The target is a Bola-like protein from Agaricomycetes.

Target sequence: MPVSLEALDQALRNALPISHLEIVDQSSGCGESYGVLIVSEAFEGKMTLARHRMVNELLKDQIAQMHAFSQKTLTPKQYVAQQAKEAAPQAGVWILTTSH

Starting minibinder: GPSLEELLRAFIMAPPEEQYAAMARVLREFAPDAGPVVYGDAPEEPPEGMSDEEFIEERAEEILYHFRQSGLPLDREQTRRIARERLAEVRRAQ

Co-folded model of the target and the binder:
């Protein structure tokens, strides 16, 4: 049975305090390959390897049924910082109002 | 054909959107019975408070871990060398 997006969502939310979660089926809906962005305070104080080990253990039964699994793991502070960088478009504020 | 070291270097140096294909190529060439491709994001530079040597060790261990999870044990010293080369490349681009 392919792994459903809903099953992944539920497994992660049952295991971690999640501030934000994005799940992408990278196999066009076939449930064979997933990428996840996980934002959780449980990652505070942990380096990348420790975070990846934690997630892979939590999802080991699901990953075993996949062809590919990738993850991006952020603390809430890291997520806010990432959003601030992406939300500051220089062209949209300066160029559109002054260079038109 | 390309050596394991050449393909591993290509994976370690790849931008995020190319990482799946690069890792899959390593596994296809050197571990044809590999299970699922399992990987995760990689920071390019040490976070605040981490030395370069600690970062290189953590990066190497993370690479070794993910390849082992995907069915291909790697050489630790070789992986560490390439992780060191990656950090040097990032620093030179600044």
């Amino acid at each position: 049975m392919p792994v459903s997006l809903e099953a992944l969502d539920q497994a992660l939310r049952n295991a971690l305090p999640i501030s934000h979660l994005e799940i992408v089926d990278q196999s066009s809906g076939c449930g064979e390959s997933y990428g996840v962005l996980i934002v959780s305070e449980a990652f505070e104080g942990k380096m990348t390897l420790a975070r990846h080990r934690m997630v892979n253990e939590l999802l080991k039964d699901q990953i075993a049924q996949m062809h590919a699994f990738s993850q991006k793991t952020l603390t809430p502070k890291q997520y806010v910082a990432q959003q601030a960088k992406e939300a500051a478009p220089q062209a949209g504020v300066w160029i559109l109002t002054t260079s038109h | 054909g390309p050596s394991l070291e050449e393909l591993l270097r290509a994976f370690i140096m790849a931008p995020p959107e190319e990482q799946y294909a690069a890792m899959a190529r390593v596994l296809r060439e050197f571990a044809p019975d590999a299970g699922p491709v399992v990987y995760g994001d990689a920071p390019e530079e040490p976070p605040e408070g981490m030395s370069d040597e600690e970062f290189i060790e953590e990066r190497a261990e993370e690479i070794l871990y993910h390849f082992r999870q995907s069915g291909l044990p790697l050489d630790r010293e070789q992986t560490r060398r390439i992780a060191r080369e990656r950090l040097a490349e990032v620093r030179r681009a600044q």

Every structure and binding outcome here is a computer prediction, not a measurement.

Problem: The first round tries Pro43His, at a binder loop proline that rests against target Thr48. Is the variant a stronger or a weaker candidate?

Solution: Weaker, the prediction says. His43 only grazes Thr48, and binder Tyr39 and His66 each lose a contact, so the rigid proline may help position its surroundings. The starting design remains the template, the running best on which each edit is made.

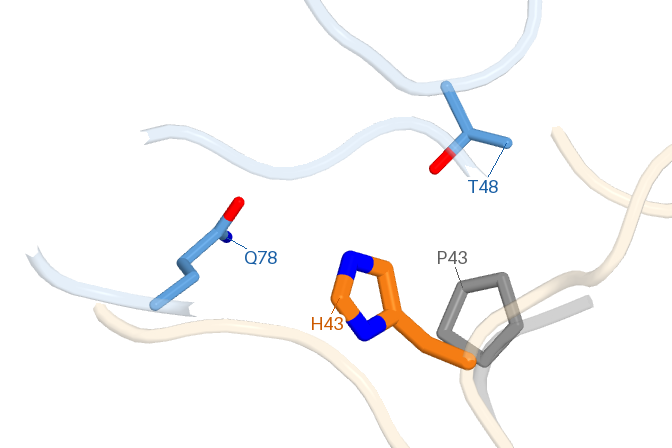
Pro43His near target Thr48 and Gln78, with the old side chain gray, the new one orange and target residues blue. In every panel, a dashed line is a polar contact in that particular model; the text counts only contacts that most of the models share.

Problem: Tyr20, in the binder's second helix, leans on target Ala68. Would you expect Tyr20Leu to loosen the hold?

Solution: No, the predicted hold tightens, and Leu20 joins the template. It only brushes target Gln26 and Ser70, so contacts hardly explain the gain. Perhaps a medium-sized aliphatic group fits more easily than an aromatic ring.

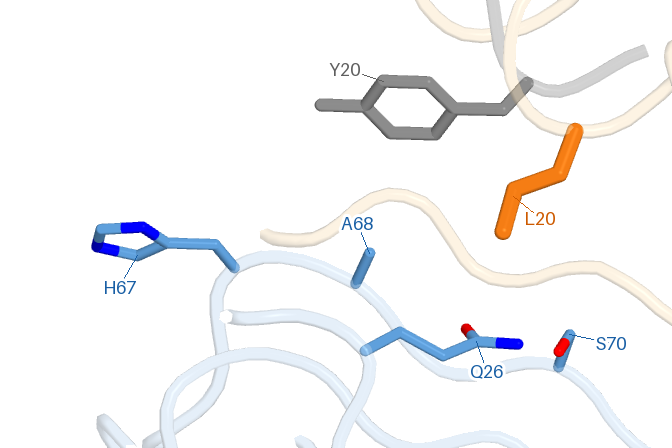
Tyr20Leu with target Gln26, His67, Ala68 and Ser70.

Problem: Gly40, on the binder's strand, lightly touches target His52 and Gln71. Does Gly40Thr improve affinity?

Solution: No, predicted affinity is far poorer, and the variant cannot be placed reliably on the target. This spot may need glycine's tiny size or its backbone freedom.

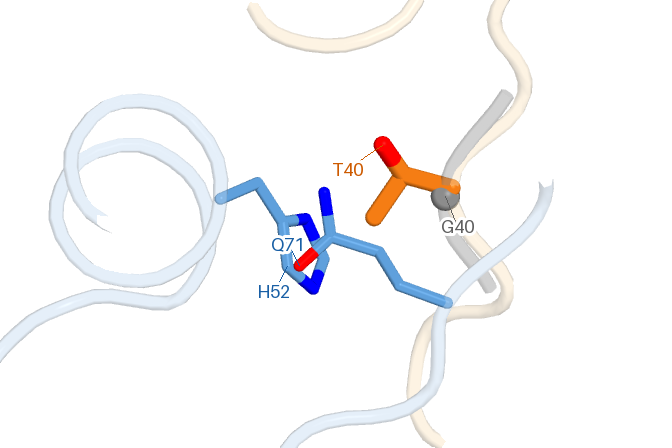
Gly40Thr beside target His52 and Gln71.

Problem: Binder Leu20 skims target Gln26 and Ser70. Is binding up, down or flat after Leu20Thr?

Solution: Far down, as modelled. Thr20 keeps a faint touch on Ser70, while binder Tyr39 stops packing against that residue. Threonine is probably too small or too polar to stand in for leucine.

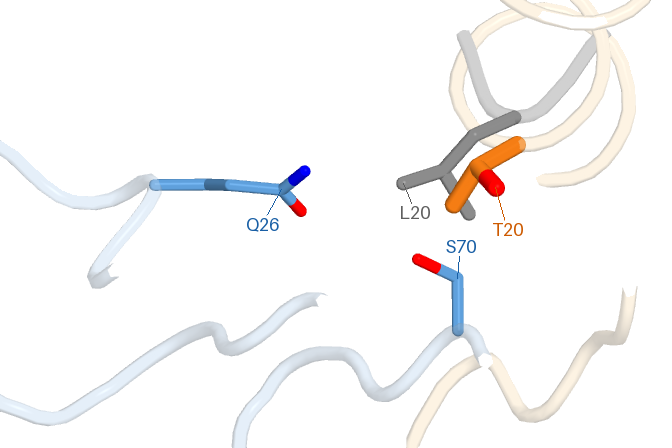
Leu20Thr with target Gln26 and Ser70.

Problem: Glu17, in the binder's second helix, lies against target Thr97. Could Glu17Gln boost binding?

Solution: No, binding is predicted to stay level, so Glu17 remains. Gln17 finds no lasting partner on the target, suggesting that neither the charge nor the old contact matters much.

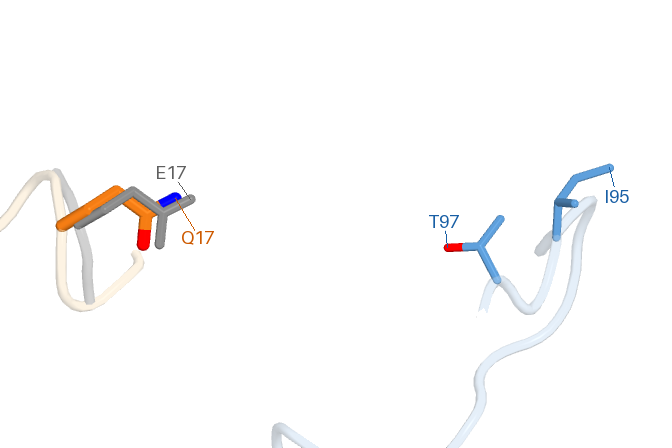
Glu17Gln near target Ile95 and Thr97.

Problem: Val38, on the binder's strand, makes glancing contact with target Asn56, Ile63 and Phe69. Does Val38Phe make a stronger or a weaker candidate?

Solution: Far weaker in the prediction, which yields no trustworthy bound arrangement. Light contact need not mean spare room, and the bulky ring probably disrupts the strand's pairing with the target.

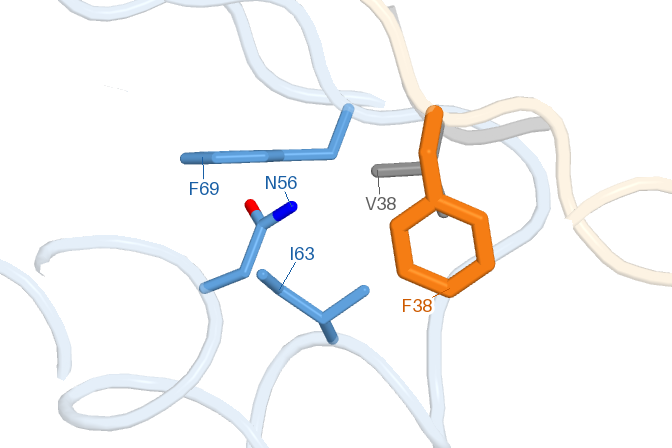
Val38Phe among target Asn56, Ile63 and Phe69.

Problem: Glu61, in the binder's third helix, just reaches target Leu49. Would Glu61Asp loosen the grip?

Solution: No, the modelled grip is about the same, and the template keeps Glu61. The shorter aspartate retains both the charge and the slight contact, as might suit a peripheral position.

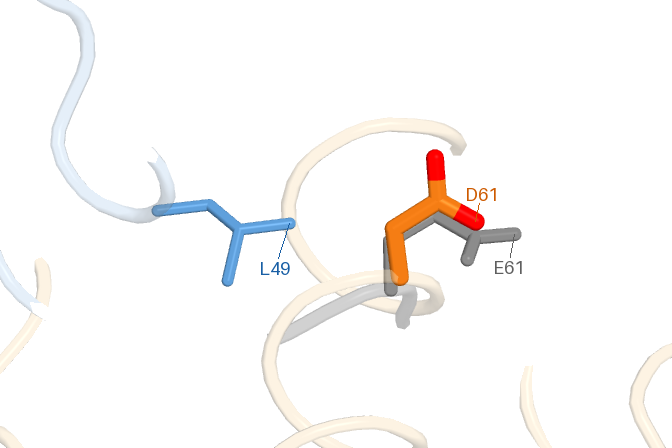
Glu61Asp next to target Leu49.

Problem: Tyr65, also in the binder's third helix, packs against target Leu49 and Arg53 and hydrogen bonds to Asn56. Does Tyr65Lys give better affinity than the template has?

Solution: No, computed affinity is far poorer, and the binder's placement becomes uncertain. Lysine removes the ring and its hydroxyl, and its positive charge may also be repelled by Arg53.

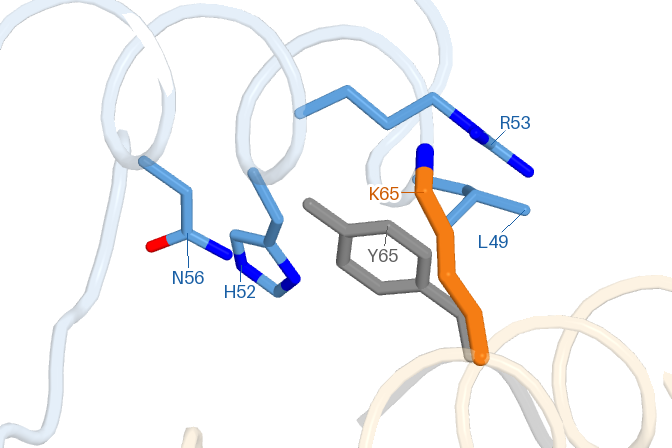
Tyr65Lys, laid onto the template's pose, with target Leu49, His52, Arg53 and Asn56.

Problem: Pro36, just before the binder's strand, nestles against target Ile63 and His67. Up, down or flat: where does Pro36Thr send binding?

Solution: Sharply down, by prediction. Yet Thr36 hydrogen bonds to the backbone of target Ile63 and Met66, and packs against both, as well as His67 and Ala68. These contacts don't explain the loss. Proline's stiffness may be what prepares the strand for pairing.

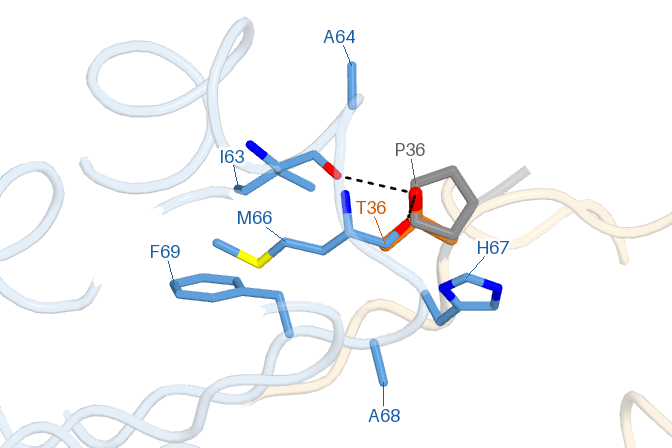
Pro36Thr with target Ile63, Met66, His67 and Ala68.

Problem: Binder Leu20 sits at the fringe of target Gln26 and Ser70. Could Leu20Ile strengthen binding?

Solution: No, expected binding holds level, and Leu20 stays. Ile20 grazes only Ser70. Isoleucine branches near the backbone just as threonine does, so size and hydrophobicity seem to count for more than branching here.

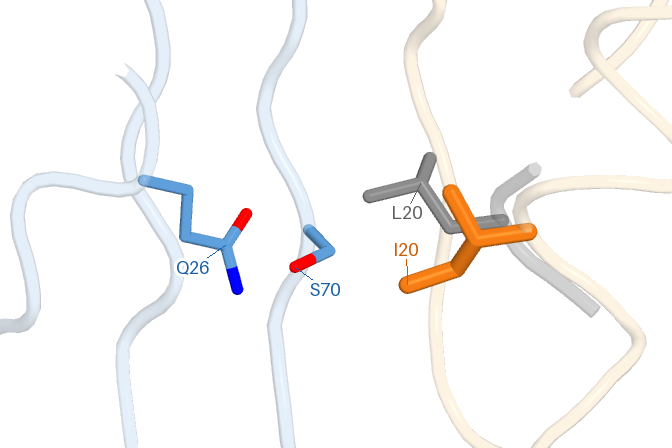
Leu20Ile beside target Gln26 and Ser70.

Problem: Glu62, in the binder's third helix, presses on target Leu49. Is Glu62Met a stronger or a weaker candidate?

Solution: Neither, as it is predicted to be equivalent, and Glu62 is kept. Met62 packs against target Leu49 and His52. Elsewhere, binder Asp41 gains a salt bridge to target Lys72, binder Leu20 replaces Tyr39 against target Ser70, and binder Pro36 loses its packing with target His67. These shifts may cancel out.

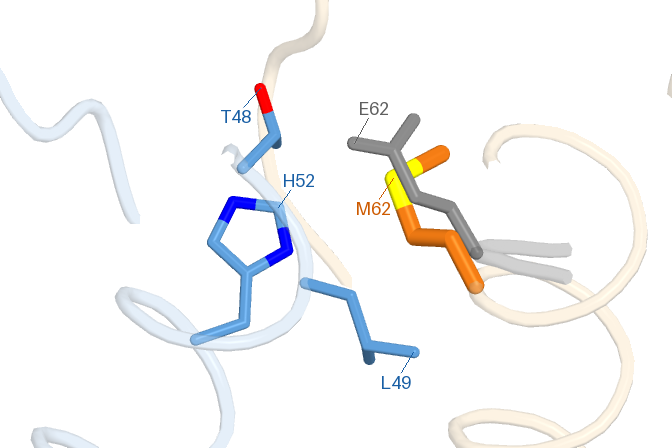
Glu62Met with target Thr48, Leu49 and His52.

Problem: Ala42, in a binder loop, brushes target Thr48. Would you expect Ala42Val to weaken the hold?

Solution: No, the computed hold is essentially unchanged, so Ala42 stays. Val42 lightly touches target Thr48 and His52, and binder Glu62 gains a hydrogen bond to the backbone of target Leu49. There seems to be room for valine, but little reward.

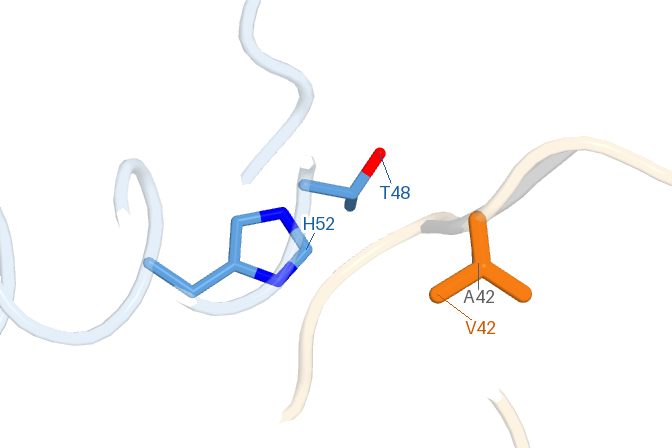
Ala42Val near target Thr48 and His52.

Problem: Binder Gly40 has only slight contact with target His52 and Gln71. Does Gly40Tyr bring better affinity?

Solution: No, modelled affinity is far poorer. Tyr40 does pack against His52, and binder Glu62 gains a hydrogen bond to the backbone of target Leu49, but binder Pro43 comes off target Thr48. As with threonine, a side chain here probably disturbs the close fit that glycine allows.

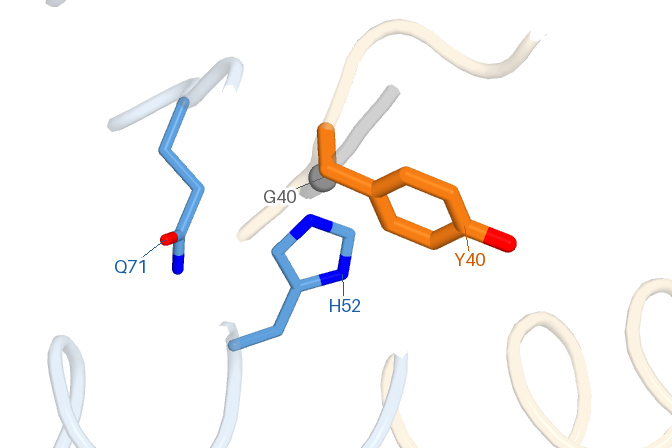
Gly40Tyr with target His52 and Gln71.

Problem: Binder Asp41, just past the strand, pairs its backbone with target Gln71, makes a backbone hydrogen bond to His52 and rests against Lys72. Is binding up, down or flat after Asp41Glu?

Solution: Up, the prediction says, and Glu41 enters the template. It gives up the His52 bond, keeps the other contacts and forms a salt bridge with Lys72. The extra methylene likely brings the negative charge within easier reach of the lysine.

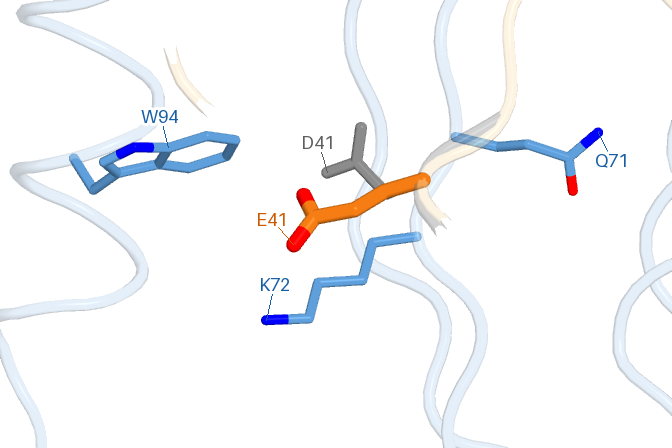
Asp41Glu with target Gln71, Lys72 and Trp94.

Problem: Binder Tyr65 lies across target Leu49 and Arg53 and hydrogen bonds to Asn56. Could Tyr65Ala boost binding?

Solution: No, it is predicted to reduce binding. Ala65 reaches only Leu49. Binder His66 takes over from Glu62 in hydrogen bonding to target His52, and binder Pro36 loses its packing with target His67. Losing tyrosine's broad contact is the likely cost, and the steeper drop with lysine fits an added penalty for positive charge.

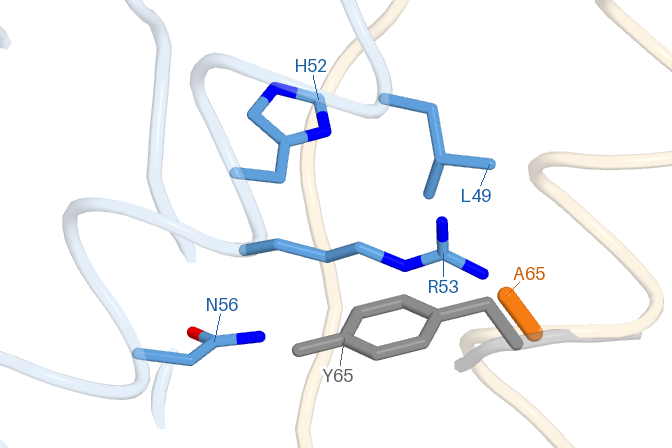
Tyr65Ala facing target Leu49, His52, Arg53 and Asn56.

Problem: Gln69, in the binder's third helix, has no consistent contact with the target. Does Gln69Val make a stronger or a weaker candidate?

Solution: Stronger, by prediction, and Val69 joins the template. It has no stable target contact either, and the only new feature is binder Arg68 approaching the like-charged target Arg53. The contacts don't account for the gain, which might arise within the binder itself.

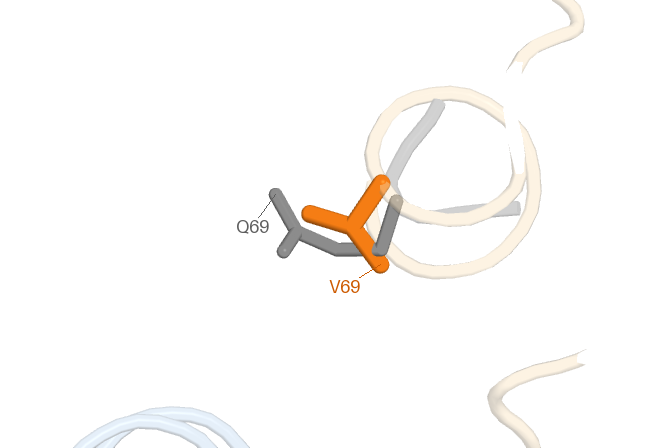
Gln69Val, with no target residue close enough to be drawn.

The best design overall is Tyr20Leu/Asp41Glu/Gln69Val. It is predicted to bind far better than the start, with a confidently modelled interface.

Final sequence: GPSLEELLRAFIMAPPEEQLAAMARVLREFAPDAGPVVYGEAPEEPPEGMSDEEFIEERAEEILYHFRVSGLPLDREQTRRIARERLAEVRRAQ

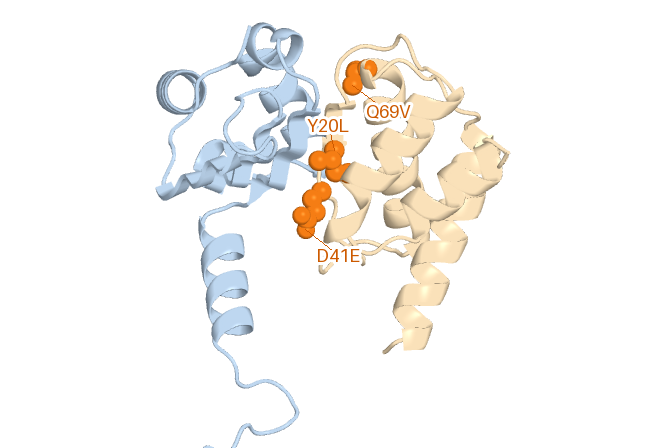
The whole final complex, with the target pale blue, the binder pale orange and the side chains that differ from the start as orange spheres.

So what does this target want? The predictions favor a binder that pairs with its strand, backbone to backbone: binder Val37 with target His67 and Phe69, binder Tyr39 with target Phe69 and Gln71, and binder Glu41 with target Gln71. Along this stretch of the binder, they prefer rigid prolines at 36 and 43, a compact valine at 38, glycine at 40, and a glutamate at 41 to reach target Lys72.

The binder's third helix covers the target's helical face around Leu49, His52, Arg53 and Asn56. Here the predictions favor tyrosine at binder position 65, for both packing and a hydrogen bond, with Glu62 and His66 lying against target His52. Binder position 62 also accepts methionine, and 17, 61 and 42 tolerate conservative edits. Position 20 does best with leucine or isoleucine, and valine beats glutamine at 69 for reasons that remain unclear.

The edits to avoid are those that add bulk at binder position 38 or 40, replace Pro36 or Pro43, put a small polar residue at 20, or trade Tyr65 for a small or positively charged side chain. Extra contacts alone are a poor guide, since a variant can gain several and still be predicted to bind far worse.